Q: The target is a bacterial L-threonylcarbamoyladenylate synthase, with this sequence: MNGPADLARCLAAGEAVLFPTDTLPALACRPAVAALLWRLKQRPADKPLILMGADLPQLIEVLAVPWQQAWLEQARCSWPGAVTLVLPITGALTDHLHPGGTSLGLRVPACERARELLRLSGPLATTSANRSGQPAATTAAEAARQFPGLARLEPLPWPPGSGQASTVLAWRGEERSDDPWAVLRPGATPAPGAGGA

The starting minibinder is: MHPADDIMEYLLELLANFPDRELNARDRGLKDEIRRRAKAHLANADRMTDAEKQAELAIVLRFRRELNQSFHARMQ

Computed backbone of the complex, before any changes:
Amino acid sequence: MNGPADLARCLAAGEAVLFPTDTLPALACRPAVAALLWRLKQRPADKPLILMGADLPQLIEVLAVPWQQAWLEQARCSWPGAVTLVLPITGALTDHLHPGGTSLGLRVPACERARELLRLSGPLATTSANRSGQPAATTAAEAARQFPGLARLEPLPWPPGSGQASTVLAWRGEERSDDPWAVLRPGATPAPGAGGA
Amino acid sequence: MHPADDIMEYLLELLANFPDRELNARDRGLKDEIRRRAKAHLANADRMTDAEKQAELAIVLRFRRELNQSFHARMQ
């Protein structure tokens, strides 16, 4: 009833939707209408959203910027997975998801249910499925209670996620450092490969 | 090495995610075109400008998206 194709149609119509990830359920919409998510969550305007994609090539295509080798290496080690990479990317997508900012958080989730949707919809603006000040939803029922009337991905029940937000790594740049990534938020997965220490 | 070159090598590696026996004729054609263009790009990389590399990468990424969508739609 609300399979991936049905949700992709809702998204194309400019609506927000709910779907599972390997961390926490997502509230999502197309990037061009990302302001909808701030309204739905009553989220402070200075809290950026994450661009979620089905795979690394999808994100590379939509961003259309040169990717540094270090970004590719970290992405290949981290994704699909519970890691968000914050890269110094500007452009229309950053303007939509991080107004006034000069960086963009990116993720390819490990949840196959999420990736099936993202293959059809394209990359989405995403955030945790909760109103500001409320606990993040961890189930489809909790997400639906906080956002009644939004389509949620079927079938139910959703596979459980970790219940813990993704690890957030921010690119520090090419300065001389044994660790060019800053850990902005420890999360569900330690930084694989490049970051461990 | 230019970042587009690294991405082309990666796209060639990812073709293993689309085994030939699981592709119909159209999808095999897309896979073959991706392989052909990526290899030609890498062979010609030292003679390409940055703008030419980015333009070729955009084409290959579009074909990859089409293959990926078609392949996974059939697997539903």

A: All structures and binding outcomes here are computed predictions, not measurements.

Q: What does P3W do to the starting binder?

A: It is predicted to weaken binding sharply. Pro3, in the binder's first helix, rests against the target's Trp67. With tryptophan no reliable pose emerges, perhaps because the bulky ring fits poorly in this setting. The starting design remains the parent, the best so far, on which changes are made.

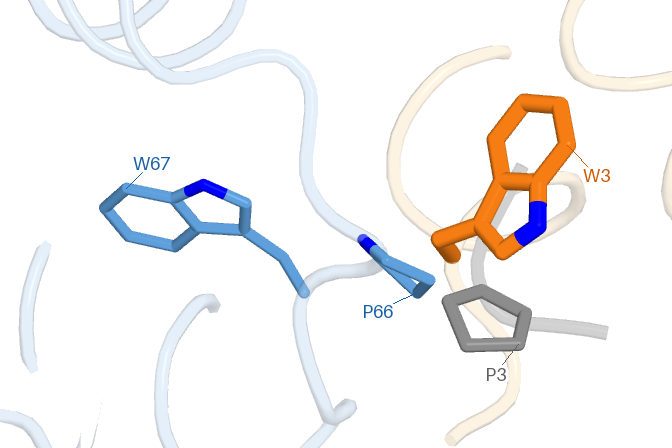
P3W overlaid on the parent's pose, with the old side chain gray, the new one orange and target Pro66 and Trp67 blue. Dashes in these pictures mark polar contacts in a single prediction; the discussion ignores those that don't recur across predictions.

Q: What about Y10F+H72F?

A: Predicted binding diminishes greatly. Binder position 10 still touches target Leu56, Pro57 and Arg76, and position 72, in the third helix, still meets target Arg119. Elsewhere, new contacts form, but binder Gln69 loses its hydrogen bond to that arginine's backbone. Polar rings may suit these arginines better, though the contacts give no clear explanation.

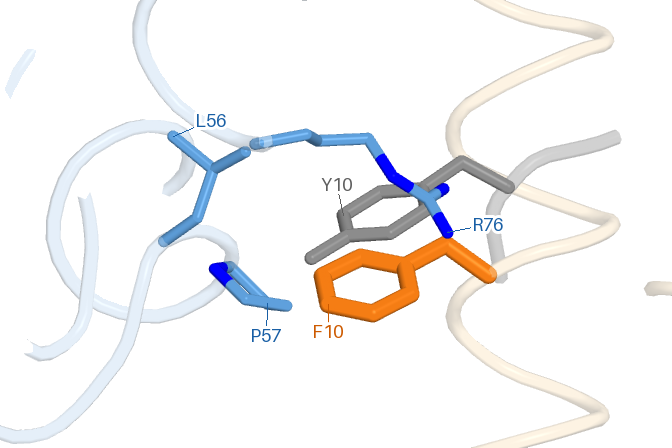
Y10F beside target Leu56, Pro57 and Arg76.

Q: And L14I+L61H?

A: The pair is predicted to weaken binding severely. Both binder leucines touch target Pro57, and Leu61 also meets target Ile60 and Glu61. The design has no dependable pose; a polar histidine on this largely nonpolar patch could be responsible, but neither change is isolated.

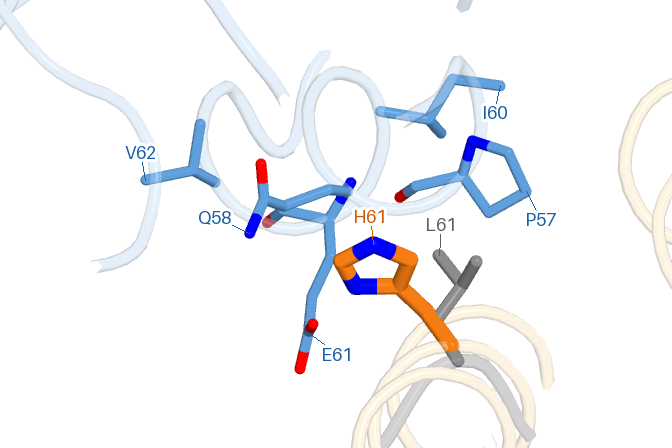
L61H overlaid on the parent's pose, near target Pro57, Gln58, Ile60, Glu61 and Val62.

Q: How does P3W+I7M fare?

A: It is predicted to strengthen binding, and becomes the parent. Where proline touched only target Trp67, binder Trp3 also reaches target Ile60, Pro66 and Gln69. It hydrogen-bonds to the Trp67 backbone and, through its own backbone, to that glutamine. Binder Met7 keeps isoleucine's contacts with target Ile60 and Leu72, adding Leu56 and Pro57. Since P3W alone does badly, flexible methionine may let the ring settle.

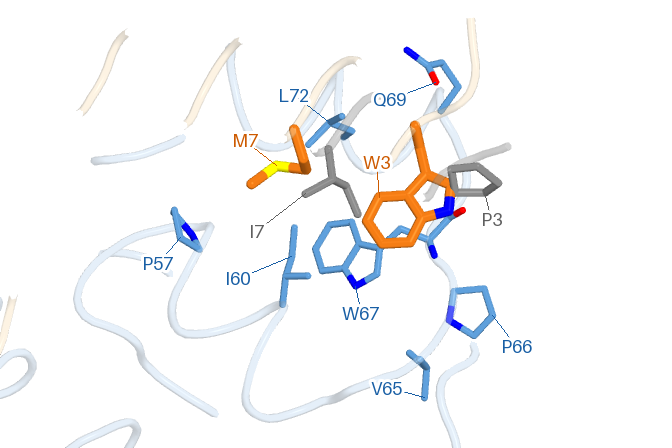
P3W+I7M among target Pro57, Ile60, Val65, Pro66, Trp67, Gln69 and Leu72.

Q: What happens with R64V?

A: Binding is predicted to diminish steeply. Binder Arg64, in the third helix, forms a salt bridge with target Asp55 and leans on Pro57. Valine offers the aspartate no polar partner, which may be why no credible complex appears.

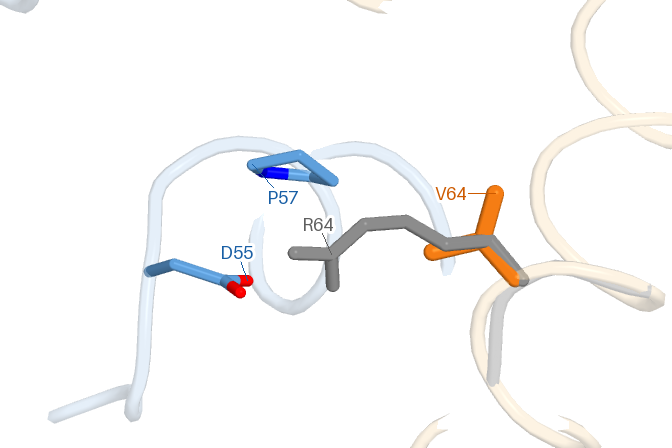
R64V overlaid on the parent's pose, by target Asp55 and Pro57.

Q: And with D6Q+Q69L?

A: These changes are predicted to weaken binding greatly. In the parent, binder Asp6 hydrogen-bonds to target Gln69, while the binder's own Gln69 only grazes target Arg119 and Leu120. Disturbing that bond may matter, but the new pose is uncertain and either change could be responsible.

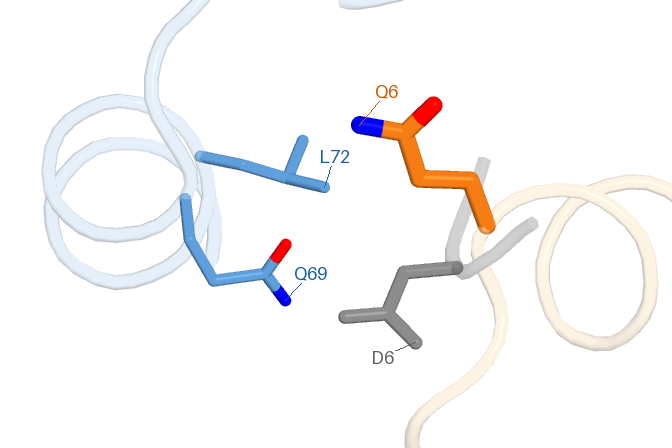
D6Q overlaid on the parent's pose, near target Gln69 and Leu72.

Q: What does Y10N+Q54A do?

A: It is predicted to diminish binding drastically. Binder Tyr10 lies against target Leu56 and Arg76, and binder Gln54 against target Pro66. The smaller replacements probably cover less of the target, and the design cannot be placed reliably.

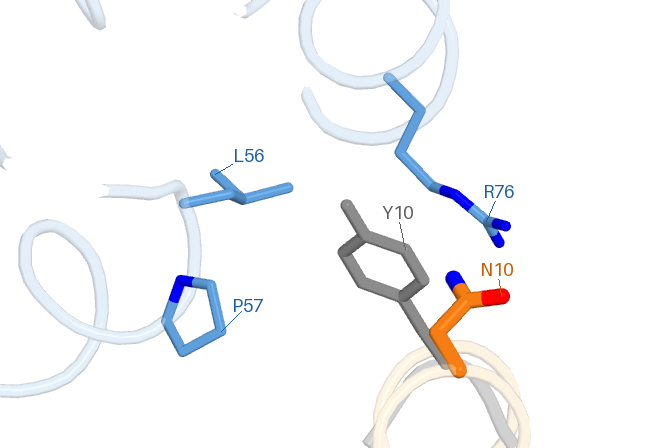
Y10N overlaid on the parent's pose, with target Leu56, Pro57 and Arg76.

Q: How about R64H+R65N?

A: Predicted binding is essentially unchanged, so the parent stays. The salt bridges from binder Arg64 to target Asp55 and from binder Arg65 to target Glu61 both become hydrogen bonds. Binder Asn68 shifts from target Arg119 to bond with Asp55, while binder Gln76 loses its packing. Neutral hydrogen-bond donors thus seem able to serve these acidic residues.

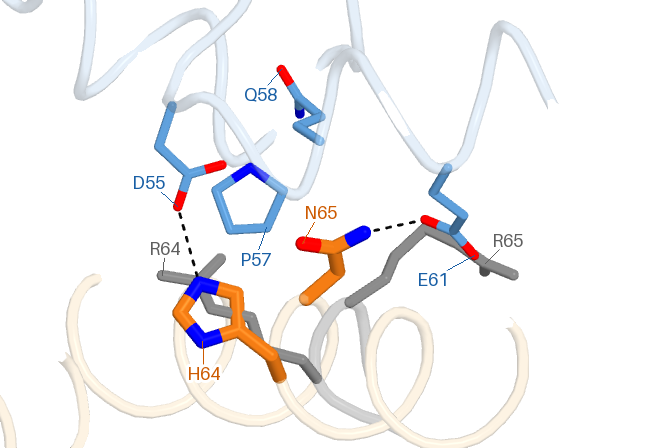
R64H+R65N facing target Asp55, Pro57, Gln58 and Glu61.

Q: What comes of L61K?

A: Lysine is predicted to weaken binding sharply. Binder Leu61 nestles among target Pro57, Ile60 and Glu61, where burying a charge is probably costly. As with the design carrying histidine here, no trustworthy pose results.

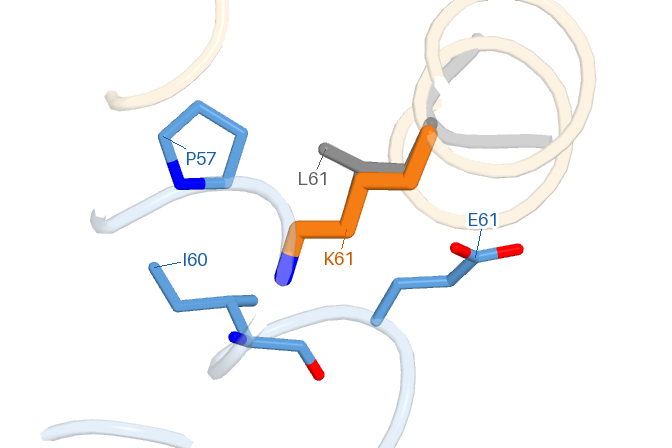
L61K overlaid on the parent's pose, against target Pro57, Ile60 and Glu61.

Q: And M7L+R65L?

A: Together they are predicted to diminish binding greatly. Binder Leu7 retains target Ile60 and Leu72 but lacks methionine's reach to Leu56 and Pro57. Binder Leu65 merely brushes target Glu61, without a salt bridge, and binder Trp3 slips off target Ile60. Poorer packing and the missing polar partner may both contribute.

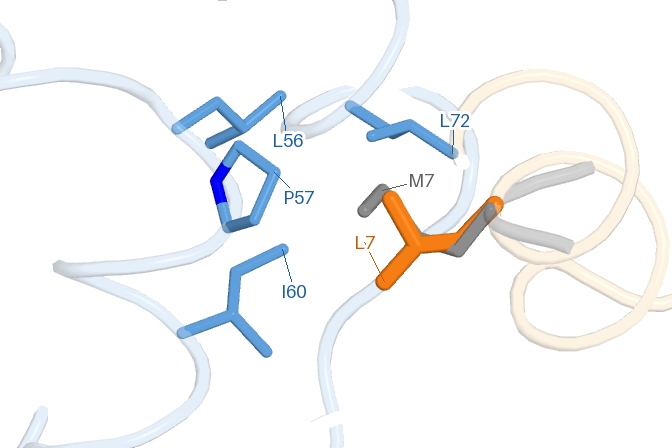
M7L among target Leu56, Pro57, Ile60 and Leu72.

Q: What about M7V+R65D?

A: Binding is predicted to weaken severely, with no convincing pose. Valine is probably too short to span methionine's patch, and aspartate would face target Glu61 with a like charge instead of a salt bridge. Their effects cannot be separated.

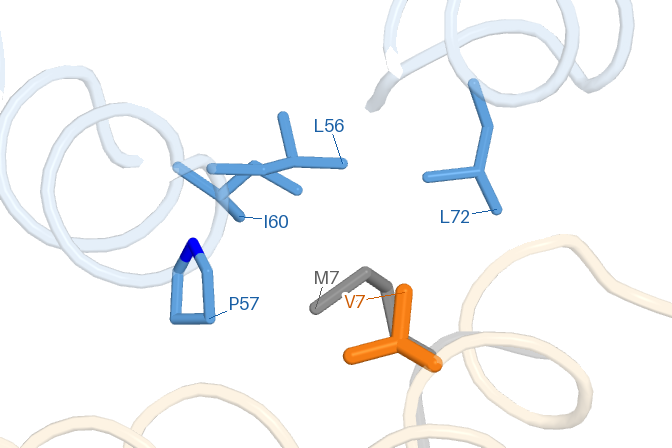
M7V overlaid on the parent's pose, near target Leu56, Pro57, Ile60 and Leu72.

Q: How does N68S turn out?

A: It is predicted to boost binding, and joins P3W+I7M in the new parent. Binder Asn68, in the third helix, touches target Arg119, whereas serine makes no lasting contact. A smaller side chain might ease crowding, but the contacts do not explain the gain.

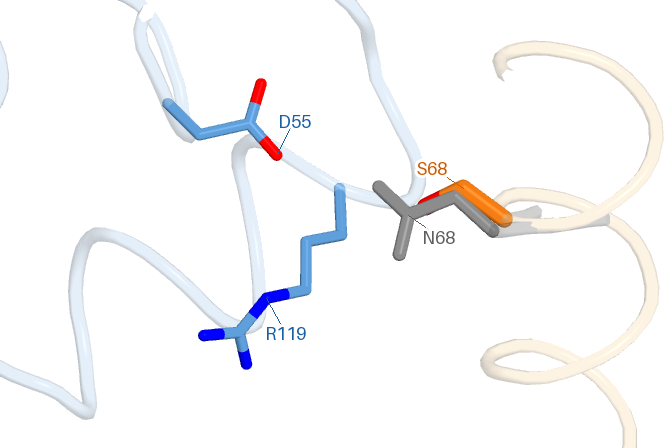
N68S near target Asp55 and Arg119.

Q: What does W3E do?

A: It is predicted to diminish binding sharply. Binder Trp3 covers target Ile60, Pro66 and Trp67 and hydrogen-bonds to the latter's backbone. Glutamate has neither a broad nonpolar face nor the ring's NH donor, which may explain why its pose is unresolved.

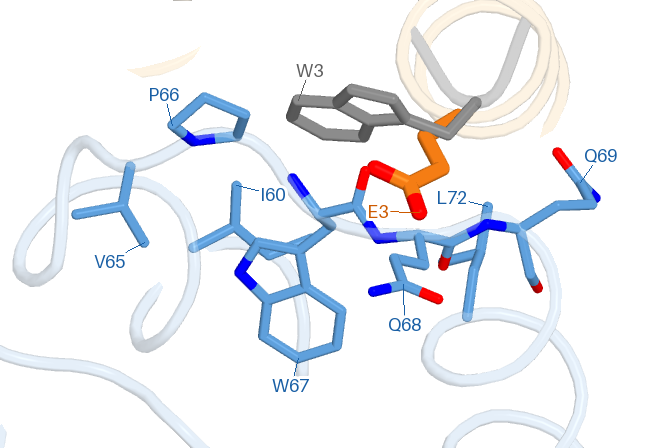
W3E overlaid on the parent's pose, with target Ile60, Val65 through Gln69, and Leu72.

Q: And W3V?

A: Valine is predicted to weaken binding, though less than glutamate. It touches target Trp67, Gln68 and Gln69 but gives up Ile60, Pro66 and the hydrogen bonds. Nonpolar character alone apparently cannot replace tryptophan.

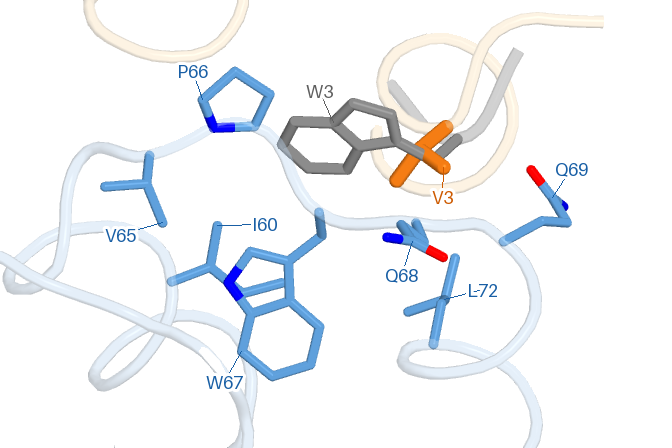
W3V beside target Ile60, Val65 through Gln69, and Leu72.

Q: What happens with R21E?

A: Predicted binding holds about level, and the change is not kept. Binder position 21 lies in a loop where neither side chain steadily touches the target, so its charge probably matters little.

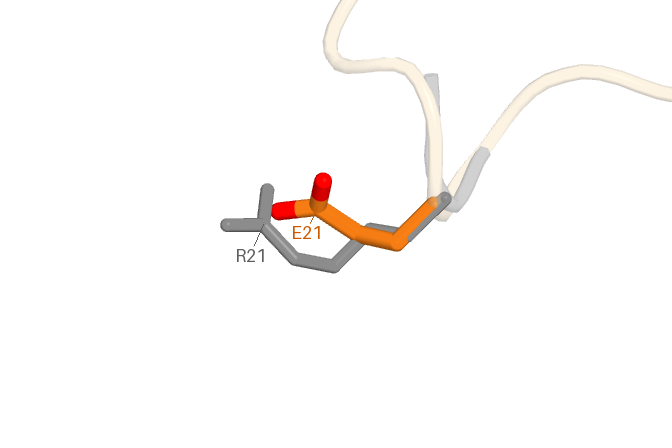
R21E, with no target residue near enough to draw.

Q: How about L11K?

A: This change is predicted to weaken binding drastically. Leu11, in the binder's first helix, sits against target Pro57. Lysine yields no reliable complex, plausibly because its charge is ill suited to covering that nonpolar ring.

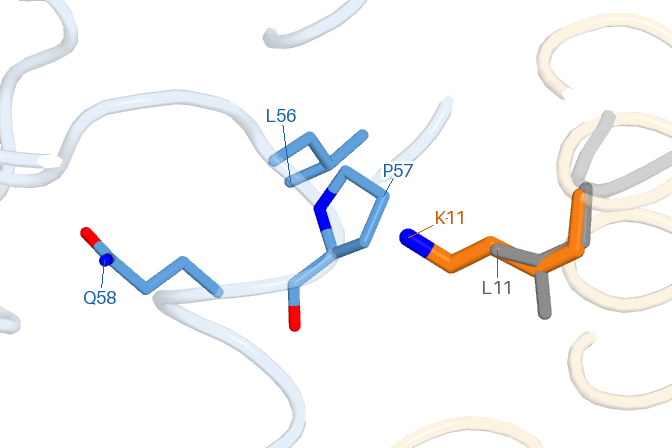
L11K overlaid on the parent's pose, by target Leu56, Pro57 and Gln58.

Q: What is the effect of R64E?

A: Binding is predicted to diminish greatly. The salt bridge to target Asp55 gives way to neighboring negative charges, which likely repel. Binder Gln69 regains its bond to the target's Arg119 backbone, but binder Gln76 leaves target Pro4 and Leu120.

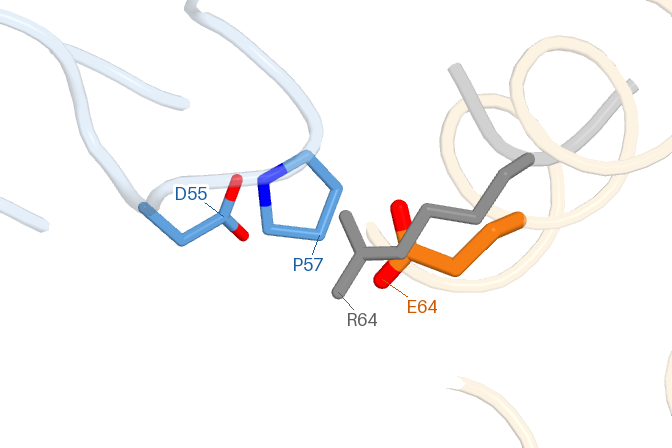
R64E next to target Asp55 and Pro57.

Q: And W3M+Y10W?

A: The design is predicted to weaken binding severely. Binder Met3 touches target Trp67 and Leu72 but loses Ile60, Pro66 and the hydrogen bonds. Binder Trp10 keeps tyrosine's partners, yet binder Glu13 loses its salt bridge to target Arg76. Losing Trp3 probably contributes, though Y10W may too.

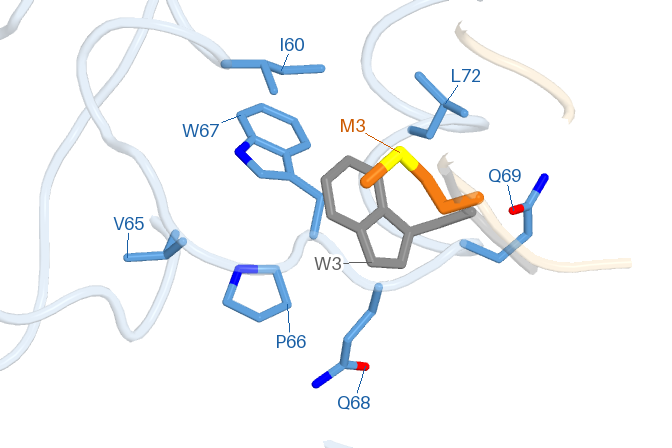
W3M among target Ile60, Val65 through Gln69, and Leu72.

Q: Which design is best overall?

A: P3W+I7M+N68S, which is predicted to strengthen binding greatly over the start. Its sequence is: MHWADDMMEYLLELLANFPDRELNARDRGLKDEIRRRAKAHLANADRMTDAEKQAELAIVLRFRRELSQSFHARMQ

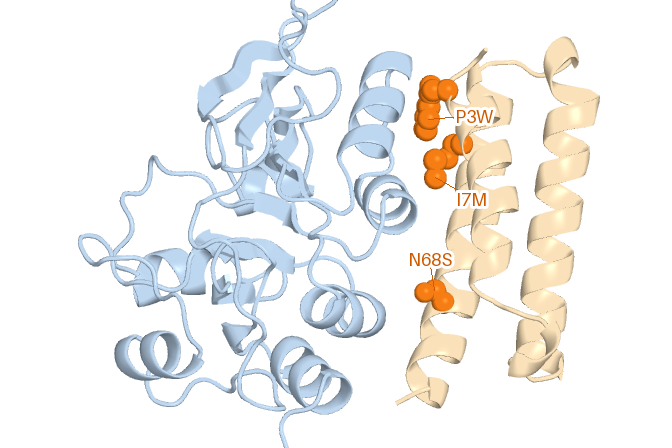
The final complex, with the target pale blue, the binder pale orange and the P3W+I7M+N68S side chains as orange spheres.

Q: What does this target want from a binder?

A: The predictions favor nonpolar cover for target Pro57 and Ile60, supplied by binder Met7, Leu11, Leu14 and Leu61. Beside it, they favor binder Trp3 against target Pro66 and Trp67, provided Met7 accompanies it.

At the polar edge, binder positions 64 and 65 suit arginines or neutral hydrogen-bond donors facing target Asp55 and Glu61. The favored design also keeps binder Tyr10 and Glu13 at target Arg76, binder Asp6 at target Gln69, and binder His72 at target Arg119, with serine preferred to asparagine at binder position 68.

On the binder, the predictions argue against lysine at 11 or 61, valine or glutamate at 64, and smaller replacements for Trp3. Less certainly, since the changes come paired, they disfavor branched side chains at 7 and acidic or nonpolar ones at 65.